How can a small helical protein grip a surface made mostly of loops, where greasy side chains lie among exposed backbone groups and a cluster of negative charges? It has to cover the first while compensating the others for any water they lose. That is the problem posed by our site on a bacterial cytidine deaminase.

The target sequence is: MAESAPHFGESTSLSLYPAMTDVHSHASEIDPPSDEDVQRLIQAAISARDHAYAPHSHFYVGAALLTHDGRIVEGCNVENASYSLTQCAERTAVCTAVAGGYRMFHAVAIASIGGAMPCGACRQVLAEFGSDLYVYTIDVIDGDQQMRRLSELLPDAFSTSDIPKR

Our starting minibinder, 67 residues long, is: MSERIEKFLEDRFDYLMEADDGQEAYSELYHKLEEEFGDLAEEIFDLYVEELERVYSLAMKAKRALQ

Computed backbone of the complex, before any changes:
Amino acid sequence: MAESAPHFGESTSLSLYPAMTDVHSHASEIDPPSDEDVQRLIQAAISARDHAYAPHSHFYVGAALLTHDGRIVEGCNVENASYSLTQCAERTAVCTAVAGGYRMFHAVAIASIGGAMPCGACRQVLAEFGSDLYVYTIDVIDGDQQMRRLSELLPDAFSTSDIPKR
Amino acid sequence: MSERIEKFLEDRFDYLMEADDGQEAYSELYHKLEEEFGDLAEEIFDLYVEELERVYSLAMKAKRALQ
Repeated sequence: MAESAPHFGESTSLSLYPAMTDVHSHASEIDPPSDEDVQRLIQAAISARDHAYAPHSHFYVGAALLTHDGRIVEGCNVENASYSLTQCAERTAVCTAVAGGYRMFHAVAIASIGGAMPCGACRQVLAEFGSDLYVYTIDVIDGDQQMRRLSELLPDAFSTSDIPKR
Repeated sequence: MSERIEKFLEDRFDYLMEADDGQEAYSELYHKLEEEFGDLAEEIFDLYVEELERVYSLAMKAKRALQ
């Protein structure tokens, strides 16, 4: 009759009732993926990077999306001689996921030299689907990893005040 | 030839240390290799790519540490 360690779980439900949420509280309700899922996701992004088509820059990027139901969808950058037509790795992963019938995302991992966070255009592509994603990056040179929430990277996308005054 | 390549790349190492966008910086580097060395550009890039990658990775770490 060994007693289980009760480490979890002062429970996410103790102080939250779904019916009491308002617009400003939705961005922080989703738990991060498990450490195991994060590592699977990062490895998928590294693997996807091997398929990148980057003859114009030789800067190869891989991405992997984790859907809410636990699937991993890979993407990689696809360059075009006309730079404005280049597709970033995150966008190709999003397009692949949507074409496969998945539009609810939990996290994304991005693998490159330097481990840079997504550019502004790719942040907007990810933000379109409404989730405040967990964004993981890995520098493929030394394995350095970082995490940011999408709302930290694009705070105006999670605000109703973005209409140009203009 | 080798001396010319080394001088060319010394100027580009400084650029990579300062660049914010790796894809754009690498694209510019590769285009300038093609302008200077023509058909040899790919071979030259391949010979130096590992050093370029380490320089850029270190620059990105340094920039993150300043934030």

Every structure here is predicted, and every binding outcome is computed from those structures rather than measured.

At the outset, binder helix 2 lies against the target loop carrying Ser57, His58 and Phe59. Helix 3 touches that loop too, and extends across target Ile113 and Gly114 to the acidic Asp139, Asp142 and Asp144. Each new design is made from the best one so far, which we will call the working design.

## Design 1: two arginines

We begin with R54L+R64H in helix 3, and predicted binding is reduced. Binder Arg54 has no regular partner, but Arg64 forms a salt bridge with target Asp144, hydrogen-bonds to the Gly114 backbone and rests against Gln146. A shorter, mostly neutral histidine would plausibly miss these partners, although the variant cannot be placed reliably enough to tell.

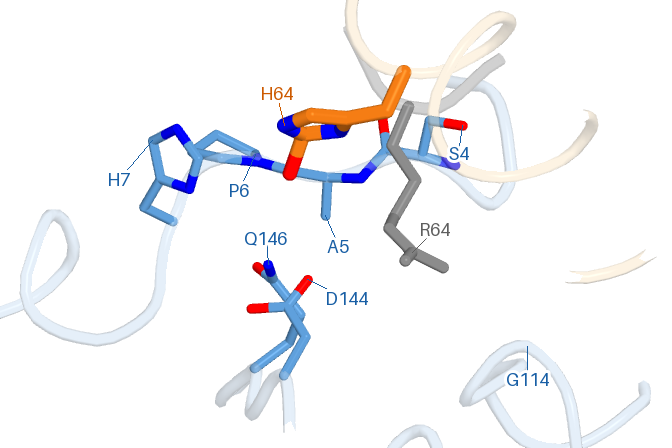
R64H, with the old side chain gray, the new one orange, and target residues, including Gly114, Asp144 and Gln146, blue. Dashes in these pictures mark polar contacts in a single prediction; the discussion ignores those that don't recur across predictions.

## Design 2: aromatic rings in helix 3

F45L+Y56V underperforms the starting design in silico. Binder Phe45 originally meets target His58, while Tyr56 spans target Phe59, Ile113 and Gly114. Smaller aliphatic groups probably cover less of this surface, but no dependable arrangement emerges to confirm it.

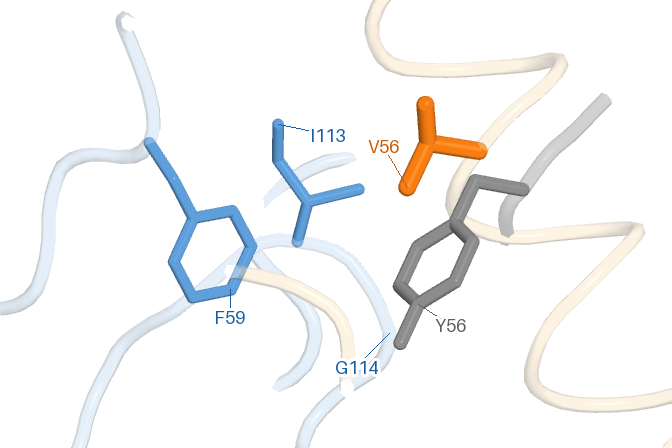
Y56V beside target Phe59, Ile113 and Gly114.

## Design 3: facing the aspartates

For S57Y+K61H, also in helix 3, the predicted effect is negative. Beforehand, binder Ser57 hydrogen-bonds to target Asp139 and touches Ile141, and binder Lys61 pairs with Asp139 and Asp142. The new contacts are uncertain, though added bulk and lost positive charge could both suit this acidic patch poorly.

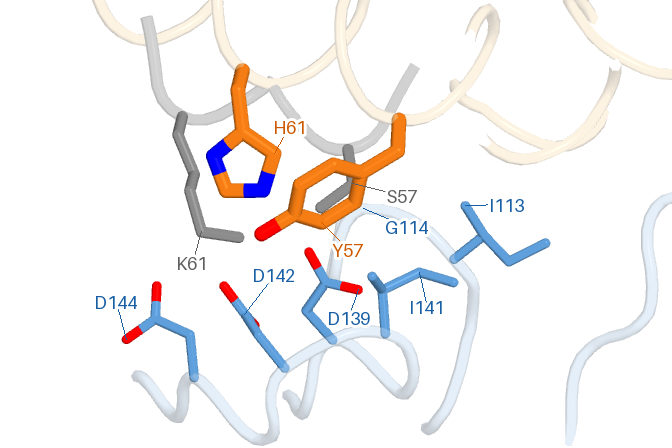
S57Y+K61H laid onto the earlier pose, near target Asp139, Ile141 and Asp142.

## Design 4: a loop and helix 3

D39G+F45T is expected to enhance affinity greatly. Binder position 39, in a loop, has no lasting target contact before or after, and Thr45 gives up the contact of Phe45 with target His58.

The gains appear elsewhere: binder Tyr26 reaches target Ile113, and binder His31 hydrogen-bonds to the backbone of target His56. Meanwhile, binder Gln23, Tyr26 and Met60 let go of target Glu79, Ser57 and Ala116, respectively. Perhaps a more flexible loop or a smaller side chain lets the helices settle differently. We cannot separate the two replacements, and both enter the working design.

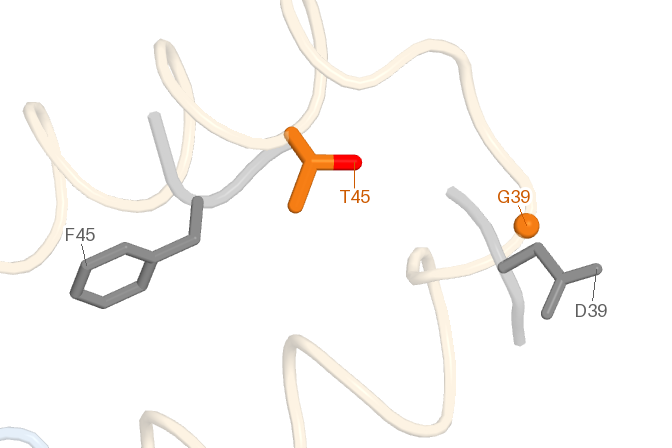
D39G+F45T, with the old binder laid onto the new pose.

## Design 5: methionine 60

With M60T in helix 3, predicted binding is sharply reduced. Threonine still touches target Gly114, as methionine does, but the binder shifts position. Glycine leaves its backbone exposed, and a long, flexible methionine may lie across it more comfortably than a short, branched threonine.

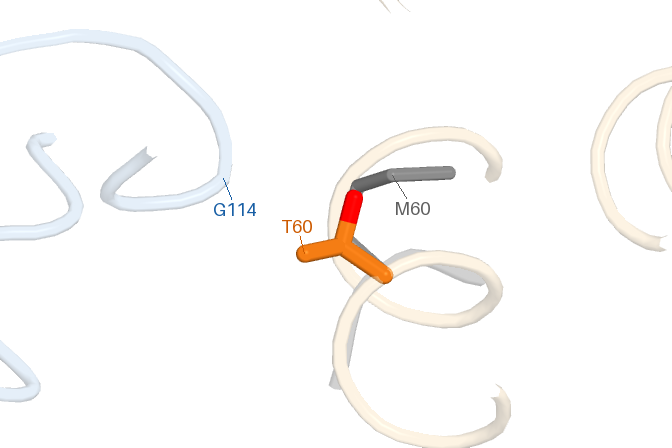
M60T next to target Gly114.

## Design 6: tyrosine 26

Y26W, in helix 2, outperforms the working design in silico by a wide margin. Tryptophan keeps the tyrosine's contacts with target Phe59 and Ile113 and adds a hydrogen bond to the backbone of target His58. Its indole offers a broad hydrophobic face together with an NH donor, a likely match for greasy side chains beside an accessible backbone. We keep Trp26.

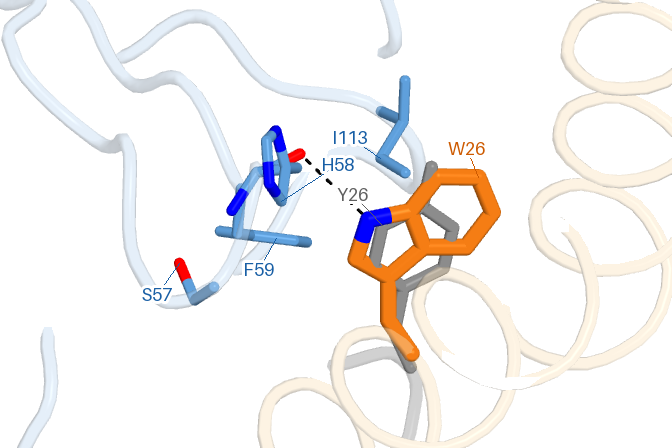
Y26W among target Ser57, His58, Phe59 and Ile113.

## Design 7: a charge reversal

The predicted effect of E36R, in helix 2, is strongly negative. Neither side chain engages the target consistently, and the one contact lost is between binder Lys61 and target Asp144. Reversing the charge might disturb the binder's own electrostatics, but the contacts do not explain so large an effect.

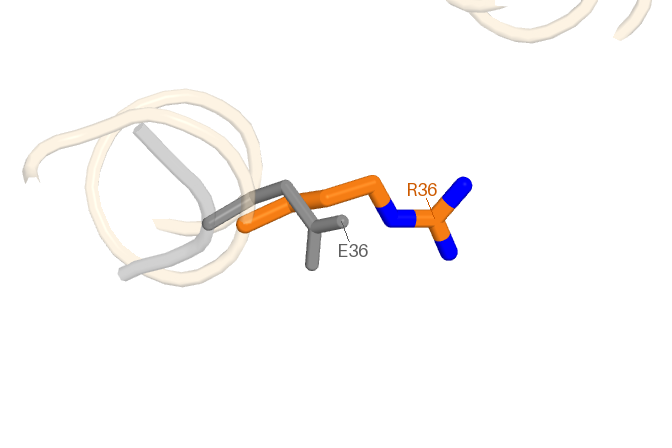
E36R in binder helix 2.

## Design 8: positions 45 and 47

T45F+L47G is expected to reduce affinity substantially. Phe45 regains target His58, and binder Trp26 adds a hydrogen bond to the target Ser57 backbone, but binder His31 loses its bond to target His56. Position 47 stays out of the interface, although glycine there could destabilize helix 3. Either replacement might be responsible.

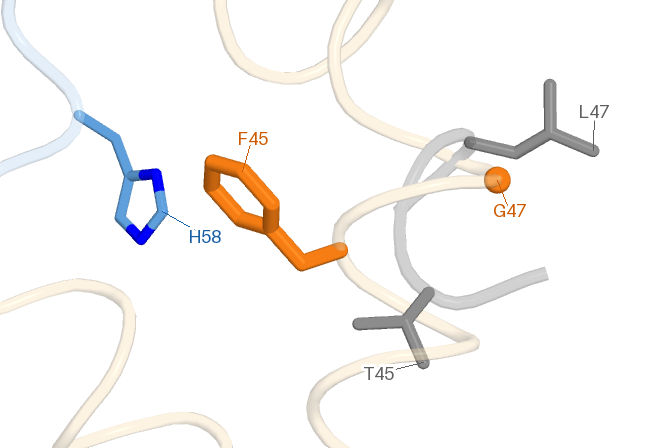
T45F+L47G with target His58, the old binder laid onto the new pose.

## Design 9: glutamate 42

After E42D in helix 3, predicted binding is essentially unchanged. The charge is preserved and neither acid has a persistent target partner, so the working design retains Glu42.

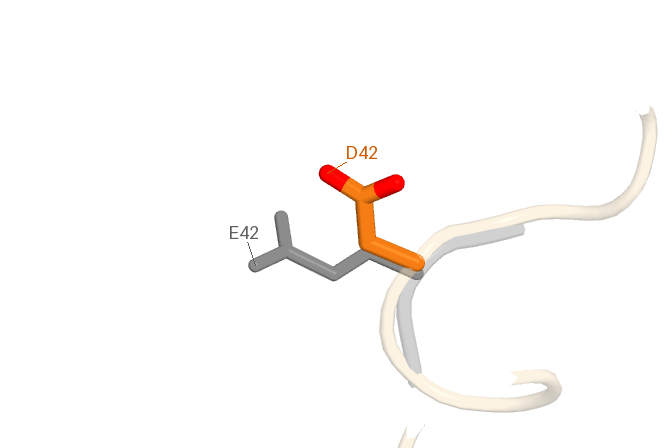
E42D in binder helix 3.

## Design 10: helix 1 and a loop

With R12A+A41S, predicted binding is improved. Position 12 in helix 1 and position 41 in the loop make no sustained target contact in either form. Yet binder Trp26 now hydrogen-bonds to the backbone of target Ser57 as well as His58. The effect is presumably indirect, and we carry both replacements forward without knowing which matters.

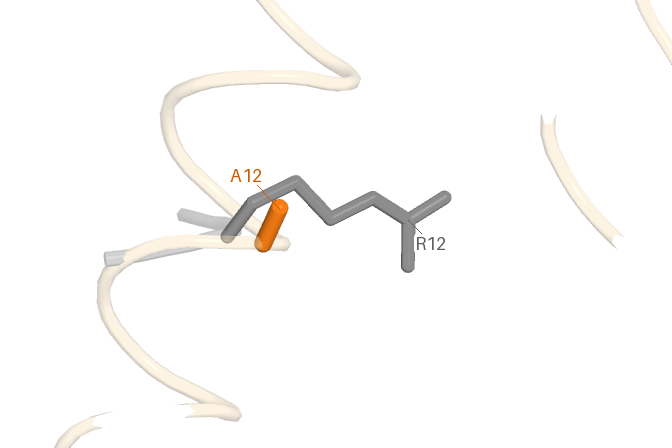
R12A in binder helix 1.

## Design 11: positions 23 and 26

Q23F+W26I, in helix 2, markedly underperforms in silico. Where Gln23 touches only target Phe59, Phe23 also reaches target Ser57 and Tyr83. Ile26, however, retains just Phe59, losing Ile113 and the backbone hydrogen bonds, which its side chain cannot make. That loss is the likelier cause, though Phe23 is not tested alone.

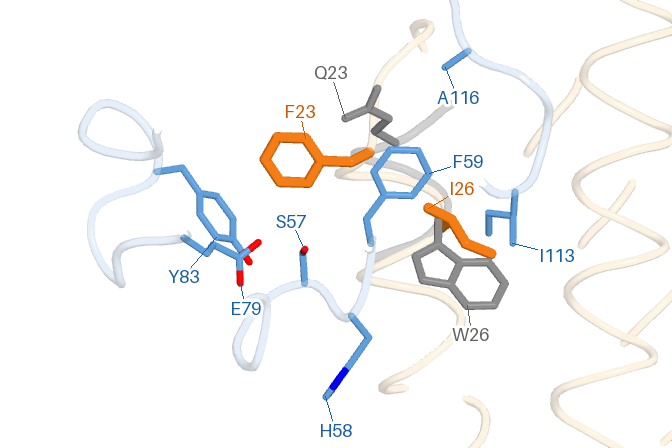
Q23F+W26I with target Ser57, His58, Phe59, Tyr83 and Ile113.

## Design 12: glutamate 53

E53D, in helix 3, is expected to reduce affinity. Both acids lie against target Ile113 and Ile141, so the partners alone give no explanation. Glutamate's extra methylene may cover these isoleucines better while holding the charge farther from them.

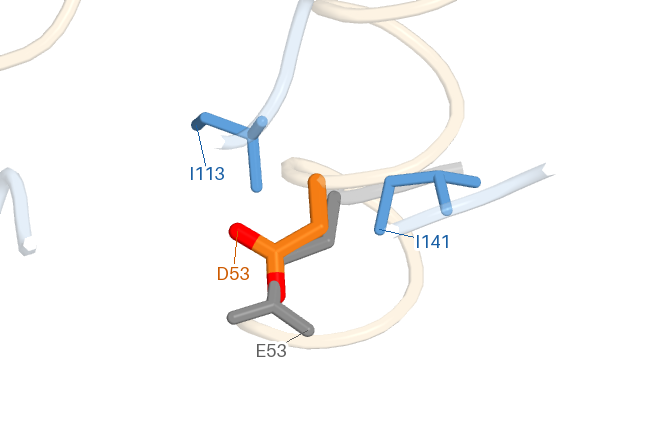
E53D beside target Ile113 and Ile141.

## Design 13: positions 56 and 60

Y56I+M60Y, in helix 3, has a large negative predicted effect. Ile56 keeps target Ile113 but loses Phe59 and Gly114, while Tyr60 holds Gly114 and adds Ala116. Binder Gln23 picks up target Tyr83 and Thr86, yet binder Trp26 and His31 lose their hydrogen bonds to the target backbone. Changing helix 3 thus appears to unsettle helix 2 as well.

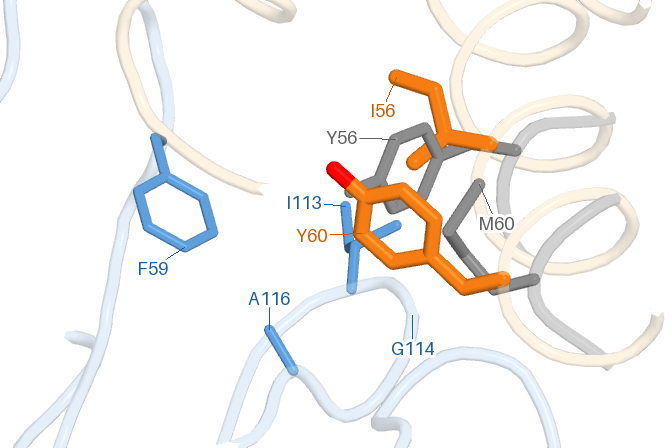
Y56I+M60Y against target Phe59, Ile113, Gly114 and Ala116.

## Design 14: two tyrosines

Predicted binding is greatly reduced by Y30N+Y56T. In helix 2, Asn30 still meets target His58. In helix 3, Thr56 keeps only target Ile113, giving up Phe59 and Gly114. Binder Trp26 and Met60 gain packing against target His58 and Phe59, respectively, while binder Glu53 loses Ile141. Again, a small side chain at position 56 seems unable to bridge the target's loops.

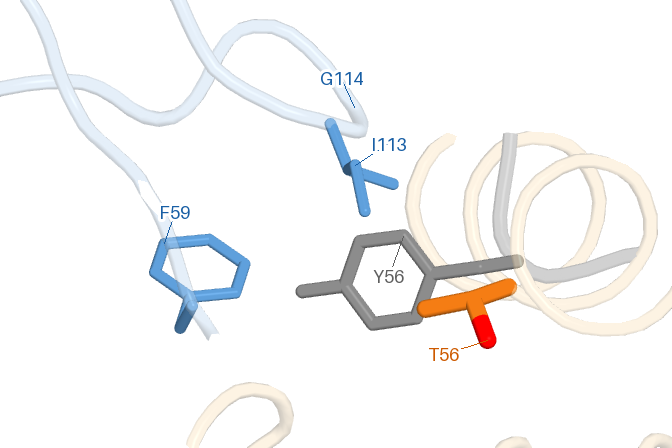
Y56T near target Phe59, Ile113 and Gly114.

## Design 15: positions 30 and 53

Y30L+E53I underperforms the working design heavily in silico. Leu30 preserves the contact with target His58, but Ile53 touches Ile141 without Ile113, and binder His31 loses its bond to target His56. Shape and reach may count for more here than hydrophobicity, though we cannot divide the effect between the replacements.

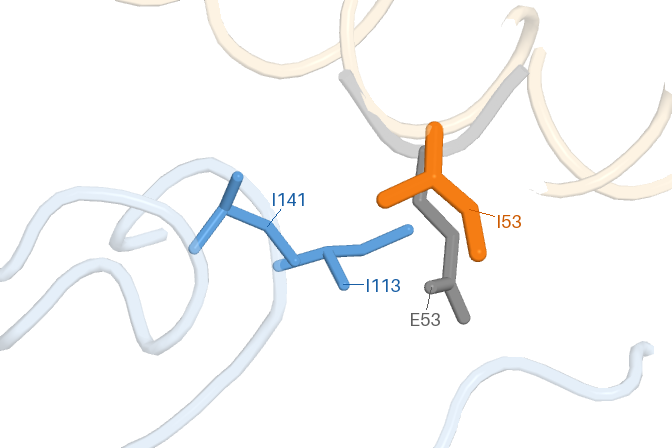
E53I with target Ile113 and Ile141.

## Design 16: the binder's serine 57

S57K, in helix 3, is expected to reduce affinity sharply. Lysine keeps target Ile141 and trades the serine's hydrogen bond to Asp139 for a salt bridge with Asp142. Binder Lys61 loses its own bridge to that aspartate, and binder Met60 leaves target Gly114. The new charge seems to compete for a partner already taken.

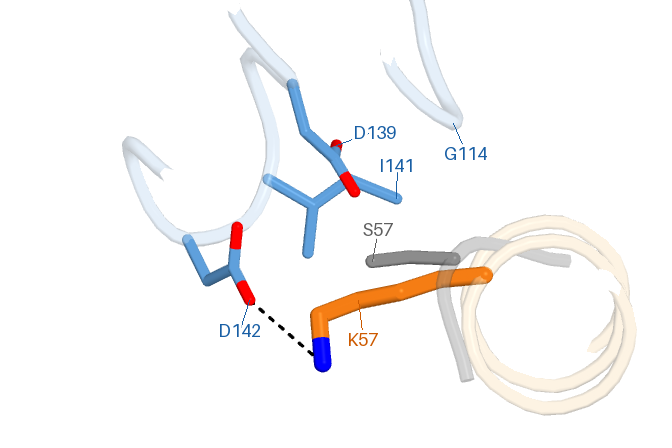
S57K among target Gly114, Asp139, Ile141 and Asp142.

## What the target asks of a binder

The best overall is design 10, which carries R12A+Y26W+D39G+A41S+F45T. It far outperforms the start in silico, and its interface is predicted with confidence.

Its sequence is: MSERIEKFLEDAFDYLMEADDGQEAWSELYHKLEEEFGGLSEEITDLYVEELERVYSLAMKAKRALQ

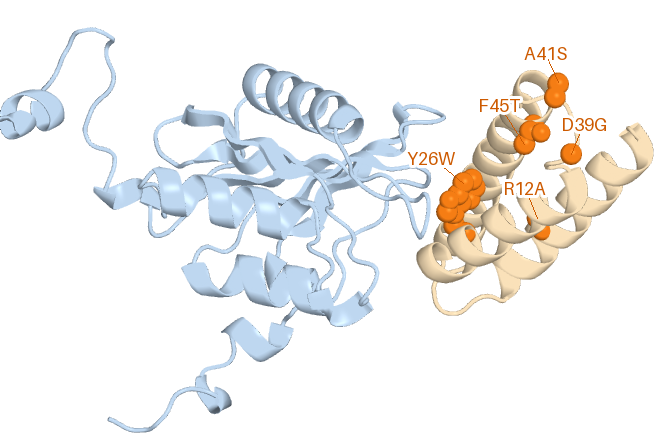
The final complex, with the target pale blue, the binder pale orange, and side chains that differ from the start as orange spheres.

On binder helix 2, the predictions favor tryptophan at position 26, covering target Phe59 and Ile113 while hydrogen-bonding to the loop backbone. Binder His31 bonds to the same loop, and Gln23, Ser27 and Tyr30 pack along it.

On helix 3, they favor a large aromatic, Tyr56, spanning the target's loops, with the reach of Glu53 beside the isoleucines and a flexible Met60 over target Gly114. Facing the aspartates, they favor the binder's small, polar Ser57 and long, positive Lys61 and Arg64. The evidence for Tyr56, Lys61 and Arg64 comes only from paired replacements.

The predictions argue against shrinking the aromatics at 26 and 56, shortening positions 53 or 60, putting bulk at binder position 57, or reversing the charge at 36. Positions outside the interface matter too, and the favored designs are those that hold the hydrophobic packing, backbone hydrogen bonds and salt bridges together.